Interviewer: The target is a bacterial relaxase/mobilization nuclease domain protein. What is the site like?

Designer: It is a mostly helical surface that mixes lysines with hydrophobic side chains, bordered by the target's N-terminus and a short strand and loop.

Interviewer: The target sequence is: MAITKIHPIKSTLNLAIDYITKSEKTDEKILVSSFKCHPATAHIQFLKTREDNDTKGTVLARHLIQSFLPGEVDAIKAHEIGMKLCKKILKEDYEFVLATHIDRGHIHNHIIFNNVNYKTGKCYQSNKKITIKLGIKVMNYVKKISFQSLINIMKLTKENIKLRVNLGTNMTKIRKEILGSLNYDLI

The starting design, a 63-residue minibinder, is: DAKELLKMLKQRLMSDYGMMEQWMKEIRDDAKKSGKGLSKEDQELLDELQKQKDEVKKMIMSV

In silico complex, binder last:
């Protein structure tokens, strides 16, 4: 898994949230979570938080995308990983919506979070160093899970090969052992 | 199959390696533009990036 993007949302916040929370993308909205807002009205809450804090600037929210390799995780686990990422990065200081998309053959997490810290009224500081620190955290957090998932898949594949060899004919047992040895050398 | 999954892992690790190299370049370039040299924060970030690059390189070579 790798984080692929974090980018500002400067307009049409309601359309962005509606897009990531679509029922057909999120297993009938089971794969939608939020913090300090409701997904259906999150754009209103984000704007209210900005108004209550007299926030200046054009950035309304930020959109974080986290991609998984095919078969790396299931949808429930991906959603849990997305929530853990939000807690580590946003530390319960920002309203957000998390959606896990399952509709394109591989799983993505979409996170839209308010640009304004609802506790302090300060805007999220997006600079090159903060972006790099975030990227490192995501790489570390996900790298272990991705590598472990692939190792588990390879172990299961090896066990299946062993079972097929053991279920071979008795007459050819010695022959299969010799052929297995030769194939190992050639590959 | 397992061979294709290992290829995908290697491609991703190489991509992550390249991204970390680009980030290190940007930190150094920004320090050069400022004329102030590398700050303590810059050096800590470069050290962490180097550590992560080394780990990723080991994983690439093991795949």

What kind of evidence do we have?

Designer: Every structure and outcome here is a prediction, with no measured affinity behind it. Each variant is compared with the parent, the best design so far. The starting design cannot be placed reliably on the target.

Interviewer: What does A2K do, in the binder's first helix?

Designer: Predicted binding is about the same. With either alanine or lysine there, the binder has no dependable placement, so there are no contacts to interpret. The parent stays.

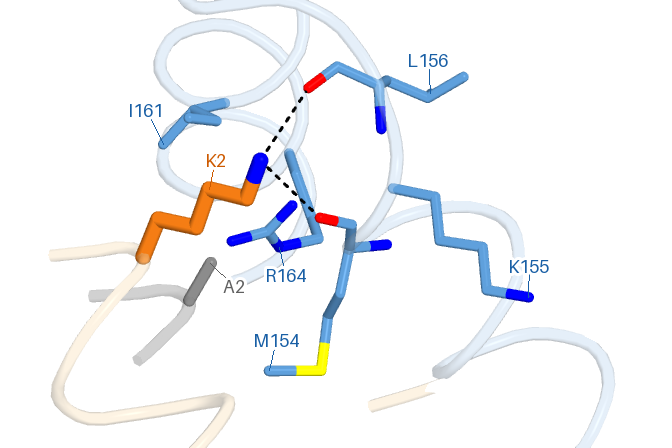
A2K with target Met154, Lys155 and Arg164, showing the old side chain in gray, the new one in orange and target residues in blue. These views use one predicted model apiece and draw its polar contacts as dashes; a bond that most other predictions lack is treated as absent in the text.

Interviewer: And A2L/Q52N/M59Q?

Designer: It is predicted to bind far better and becomes the parent. A defined pose appears. On the binder's second helix, Asn52 hydrogen-bonds to target Asn140, while Gln59 hydrogen-bonds to target Lys143 and Ser181 and rests against Phe147. Binder Leu2 only grazes the target. The amides plausibly suit this partly polar patch, but no single mutation can take the credit.

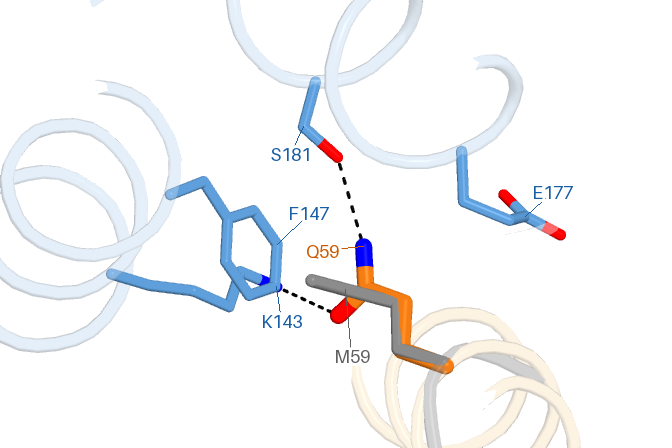
M59Q with target Lys143, Phe147, Glu177 and Ser181, the old binder laid onto the new pose.

Interviewer: How does L6M fare?

Designer: It underperforms in silico and is dropped. Binder Leu6 sits against target Leu150, whereas methionine reaches Met154 instead. Binder Leu13 and Gln59 also lose their contacts with target Lys143, suggesting that the branched leucine helps seat the binder.

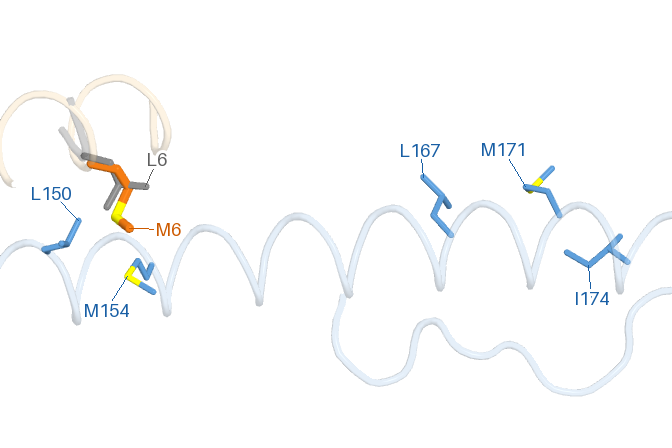
L6M with target Leu150 and Met154.

Interviewer: What about L13Y/E26D/V56W?

Designer: This is expected to be a weaker binder, so the parent stays. Binder Trp56 covers target Met139, Asn140 and Lys143, where valine had little contact, but Tyr13 only skims Lys143 and the pose shifts. Binder Leu6 and Leu9 come away from target Leu150 and Phe147, and binder Gln59 loses its hydrogen bond to Lys143. The added bulk may displace more than it contributes.

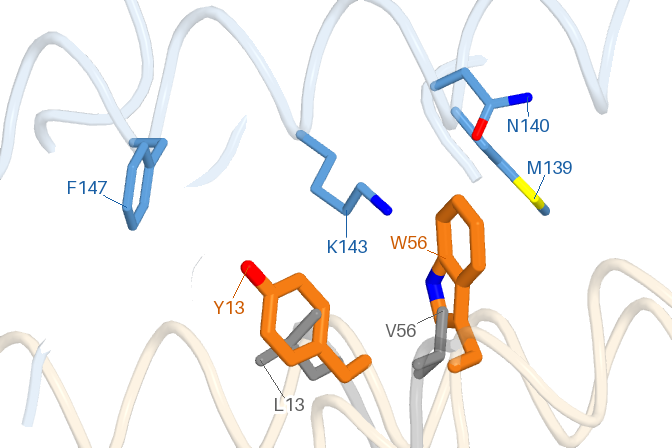
L13Y/V56W with target Met139, Asn140, Lys143 and Phe147.

Interviewer: What happens with E26S/D42Q/Q59D?

Designer: It ties with the parent in silico and is not kept. Binder Ser26 gains a hydrogen bond to target Lys128, and binder Asp59 replaces glutamine's hydrogen bonds with a salt bridge to target Lys143. Neutralizing binder Asp42 removes its salt bridge to target Lys129. The gains and losses appear to cancel.

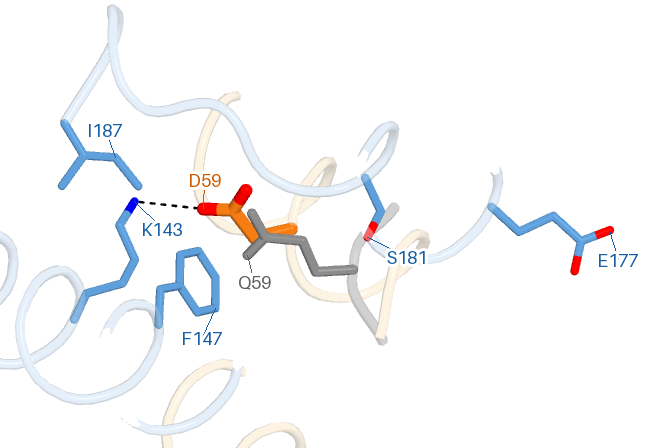
Q59D with target Lys143, Phe147, Glu177 and Ser181.

Interviewer: And R12N/L13Q/D42E?

Designer: That is predicted to destabilize the complex severely, and it is discarded. No reliable pose remains. In the parent, Arg12 forms a salt bridge with target Glu72 and a hydrogen bond to Ser146, binder Leu13 leans on target Lys143, and binder Asp42 pairs with target Lys129. All three positions change together, so the cause cannot be assigned.

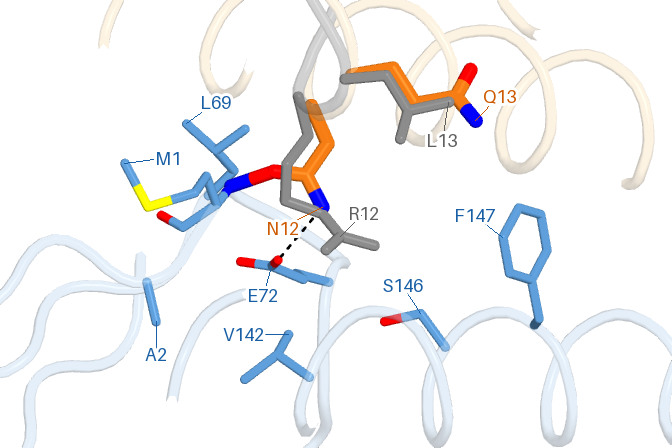
R12N/L13Q with target Met1, Leu69, Glu72 and Ser146.

Interviewer: What does W23E do?

Designer: It is predicted to bind far worse, so the parent stays. Binder Trp23 lies across target Ile132, Gly135, Ile136 and Met139, and with glutamate the binder has no settled placement. This parent seems to depend on the large ring covering that hydrophobic patch.

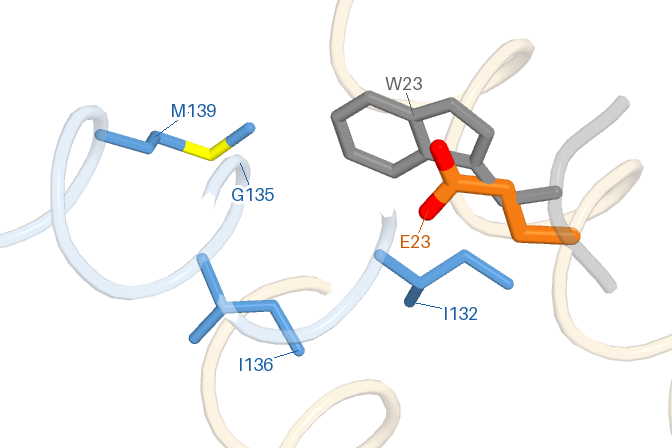
W23E with target Ile132, Gly135, Ile136 and Met139.

Interviewer: How about L9F/R12K/I27A?

Designer: It underperforms badly in silico and is dropped. The pose becomes uncertain. The parent's Leu9 and Ile27 meet target Phe147 and Ile132, respectively, and the variant enlarges one and shortens the other. Lysine keeps the charge of binder Arg12 but lacks its broad hydrogen-bonding group. Any of these could contribute.

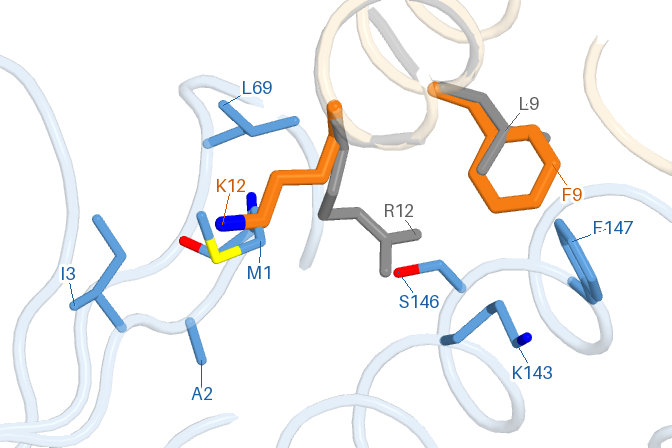
L9F/R12K with target Leu69, Ser146 and Phe147, the variant laid onto the earlier design's pose.

Interviewer: What about L5A/V56N/S62A?

Designer: It is predicted to stabilize the complex and becomes the parent. Binder Asn56 hydrogen-bonds to target Lys143, which valine only brushed. Binder Ala5 gives up most of leucine's contact with target Ile153, and Ala62 still touches target Lys173. Elsewhere, binder Met8 meets target Glu72, and binder Glu41 pairs with target Lys133. Offering Lys143 a hydrogen-bond acceptor is a plausible explanation, though that mutation is not isolated.

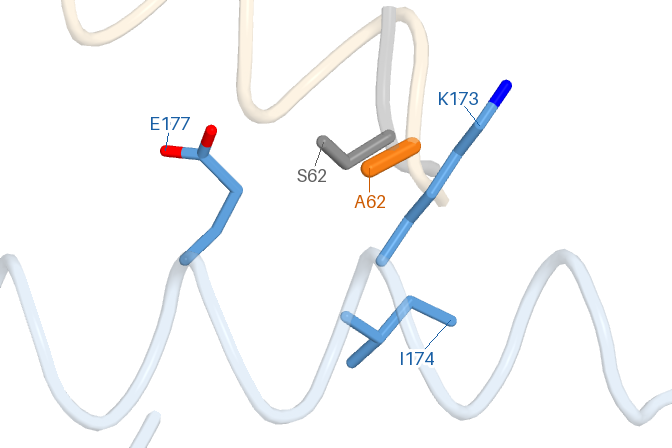
S62A with target Lys173, Ile174 and Glu177.

Interviewer: And A5L/Q59M/A62S, restoring three starting residues?

Designer: Expect a weaker binder, so the parent stays. Binder Leu5 packs against target Leu150 and Ile153, but Met59 cannot make glutamine's hydrogen bonds to target Lys143 and Ser181, although it still touches the lysine. Binder Trp23 also loses target Ile136. The lost polar contacts may outweigh the added packing.

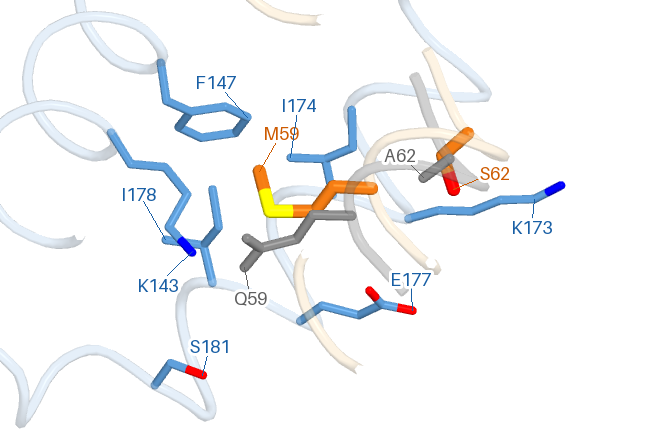
Q59M/A62S with target Lys143, Lys173, Ile174, Ile178 and Ser181.

Interviewer: What comes of E41D?

Designer: Predicted binding is essentially unchanged, and the mutation is not kept. Binder Glu41 lies against target Lys129 and forms a salt bridge with Lys133. The shorter aspartate loses that bridge and hardly reaches Lys129, which suggests the pairing is dispensable.

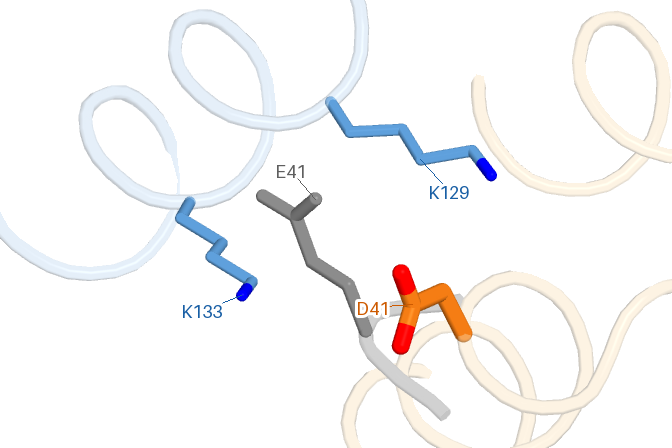
E41D with target Lys129 and Lys133.

Interviewer: How does A5M/M8H/R12Q compare?

Designer: It comes out level in silico, leaving the parent in place. Binder Met5 gains packing on target Ser149, Leu150 and Ile153, while His8 loses methionine's contact with target Gly71 and Glu72. Binder Gln12 gives up the salt bridge to Glu72 but still touches it and hydrogen-bonds to target Ser146. Arginine is therefore replaceable, at least in this combination.

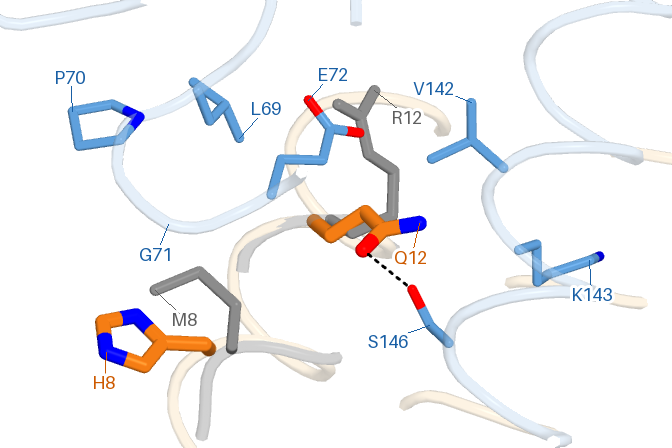
M8H/R12Q with target Pro70, Gly71, Glu72 and Ser146.

Interviewer: And L2I/L13I/M20F?

Designer: It is predicted to bind about as well as the parent, which stays. Binder position 2 moves from target Ile153 to Met154, Thr157 and Leu163. Binder Ile13 keeps target Lys143, and binder Phe20 reaches target Ile136 as well as Met139. However, binder Gln59 loses target Phe147. These hydrophobic swaps seem to redistribute packing without a net gain.

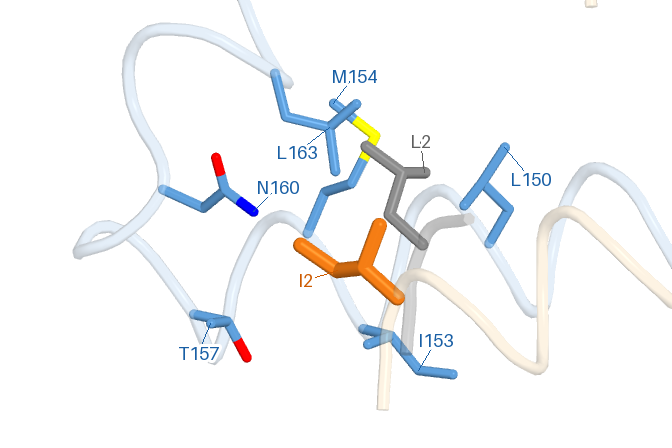
L2I with target Ile153, Met154, Thr157 and Leu163.

Interviewer: What about L2Q?

Designer: It makes no real difference in silico and is not kept. Binder Leu2 rests on target Ile153, while glutamine only brushes that area. This end of the helix probably contributes little.

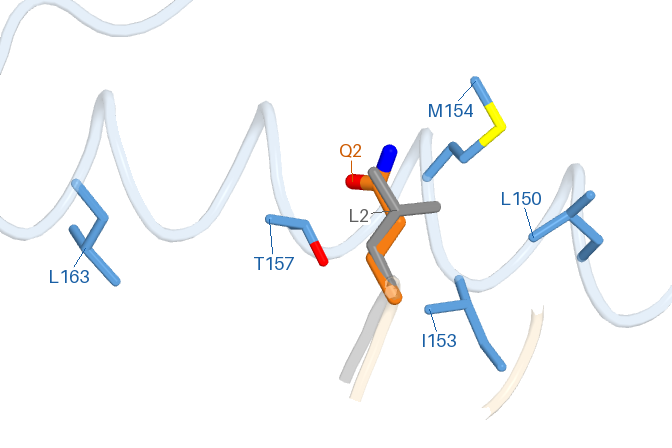
L2Q with target Ile153, Met154 and Thr157.

Interviewer: What does W23E do on the current parent?

Designer: It outperforms the parent in silico and is carried forward. Binder Glu23 gives up tryptophan's contacts with target Gly135 and Ile136, keeps Ile132, and both touches target Ile3 and hydrogen-bonds to its backbone. The salt bridges rearrange too: binder Asp42 switches from target Lys129 to Lys128, displacing binder Asp30, and binder Glu48 replaces Glu41 as the partner of target Lys133.

Interviewer: Why does the same mutation behave differently now?

Designer: The two parents differ only by L5A/V56N/S62A. Perhaps those changes hold the pose well enough for glutamate to find a new partner, but that is an inference.

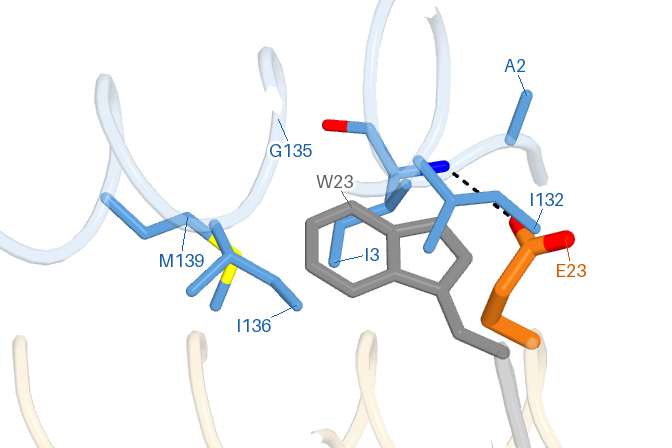
W23E with target Ile3, Ile132, Gly135 and Ile136.

Interviewer: How does D16S/Q59E/A62S fare?

Designer: It is expected to be a much weaker binder and is dropped. Binder Ser16 retains contact with target Met139, Glu59 forms a salt bridge with target Lys143, and position 62 has no stable contact either way. Those contacts do not explain so large a loss. An indirect effect is possible, since binder Arg12 loses its salt bridge to target Glu72 and its packing on Val142, while binder Met8 also leaves Glu72.

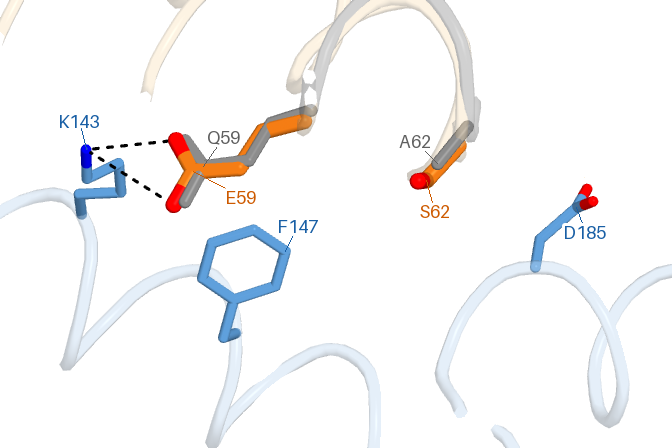
Q59E/A62S with target Lys143, Phe147 and Asp185, the old binder laid onto the new pose.

Interviewer: And L13F?

Designer: It is predicted to bind worse, so leucine stays. Both side chains lie against target Lys143. With phenylalanine, binder Gln59 loses target Phe147, while binder Met19 gains target Ala2 and Ile3. The larger ring may nudge the binder into a less favorable fit.

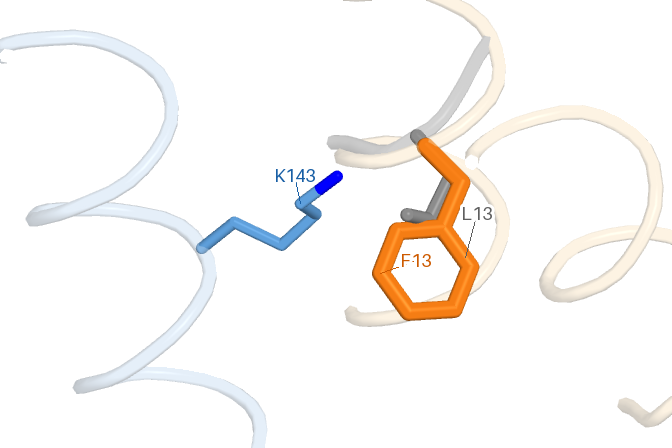
L13F with target Lys143.

Interviewer: What about I27V/E48D/V63P?

Designer: It underperforms by a wide margin in silico and is not kept. Binder Val27 scarcely reaches target Ile132, which isoleucine packed against. Binder Asp48 still touches target Ile136 but loses the salt bridge to Lys133, and binder Asp42 loses its bridge to target Lys128. Shorter reach is a plausible cause. Binder position 63 has no lasting contact before or after, though an effect of proline cannot be excluded.

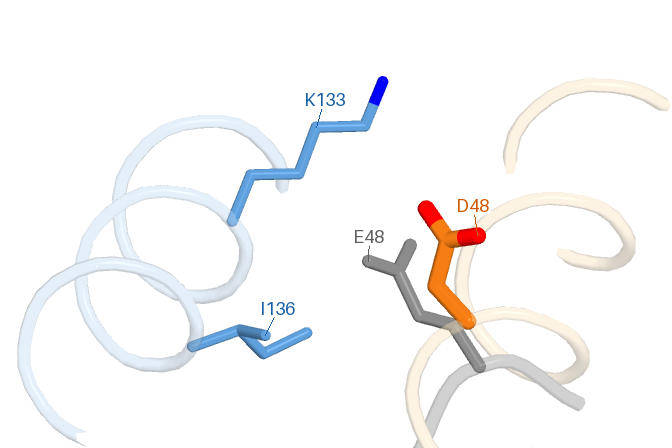
E48D with target Lys133 and Ile136.

Interviewer: Which design is best overall?

Designer: The one carrying A2L/L5A/W23E/Q52N/V56N/M59Q/S62A. It is predicted to bind far better than the start, with a confidently modelled interface.

Its sequence is: DLKEALKMLKQRLMSDYGMMEQEMKEIRDDAKKSGKGLSKEDQELLDELQKNKDENKKQIMAV

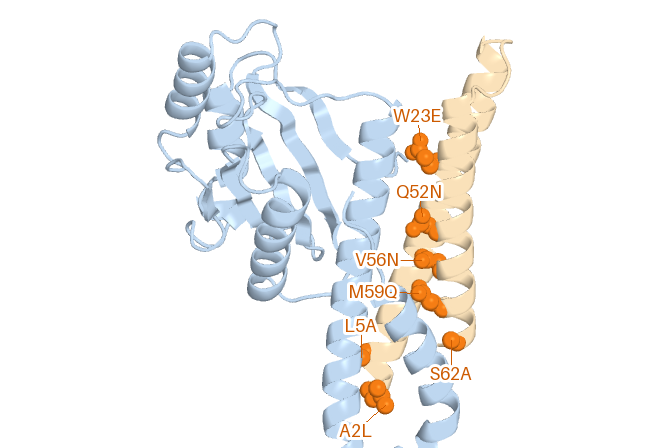
The whole final complex, with the target pale blue, the binder pale orange and side chains that differ from the start as orange spheres.

Interviewer: So what does this target want from a binder?

Designer: The predictions favor two helices that combine aliphatic packing with well-placed polar groups. On the first, binder Leu6 meets target Leu150, Leu9 meets target Phe147, Leu13 meets target Lys143, Met19 and Met20 meet target Met139, and Ile27 meets target Ile132. Binder Arg12 pairs with target Glu72, although glutamine is tolerated in one combination. Binder Glu23 reaches the backbone of target Ile3, but is favored over tryptophan only in the later parent.

On the second helix, the predictions favor amides at binder positions 52, 56 and 59, hydrogen-bonding to target Asn140 and Lys143. Binder Leu45 and Leu49 pack around target Ile132, while the acidic Asp42 and Glu48 face target Lys128 and Lys133.

Interviewer: And what should be avoided?

Designer: The clearest predicted penalties, each from a single mutation, are methionine at binder position 6 and phenylalanine at 13. Shortening positions 27 and 48, or putting methionine at 59, also looks unfavorable, though that evidence comes from combined mutations. An added salt bridge or a bigger side chain does not guarantee a predicted gain, so the predictions favor judging each mutation by what happens across the whole interface of its parent.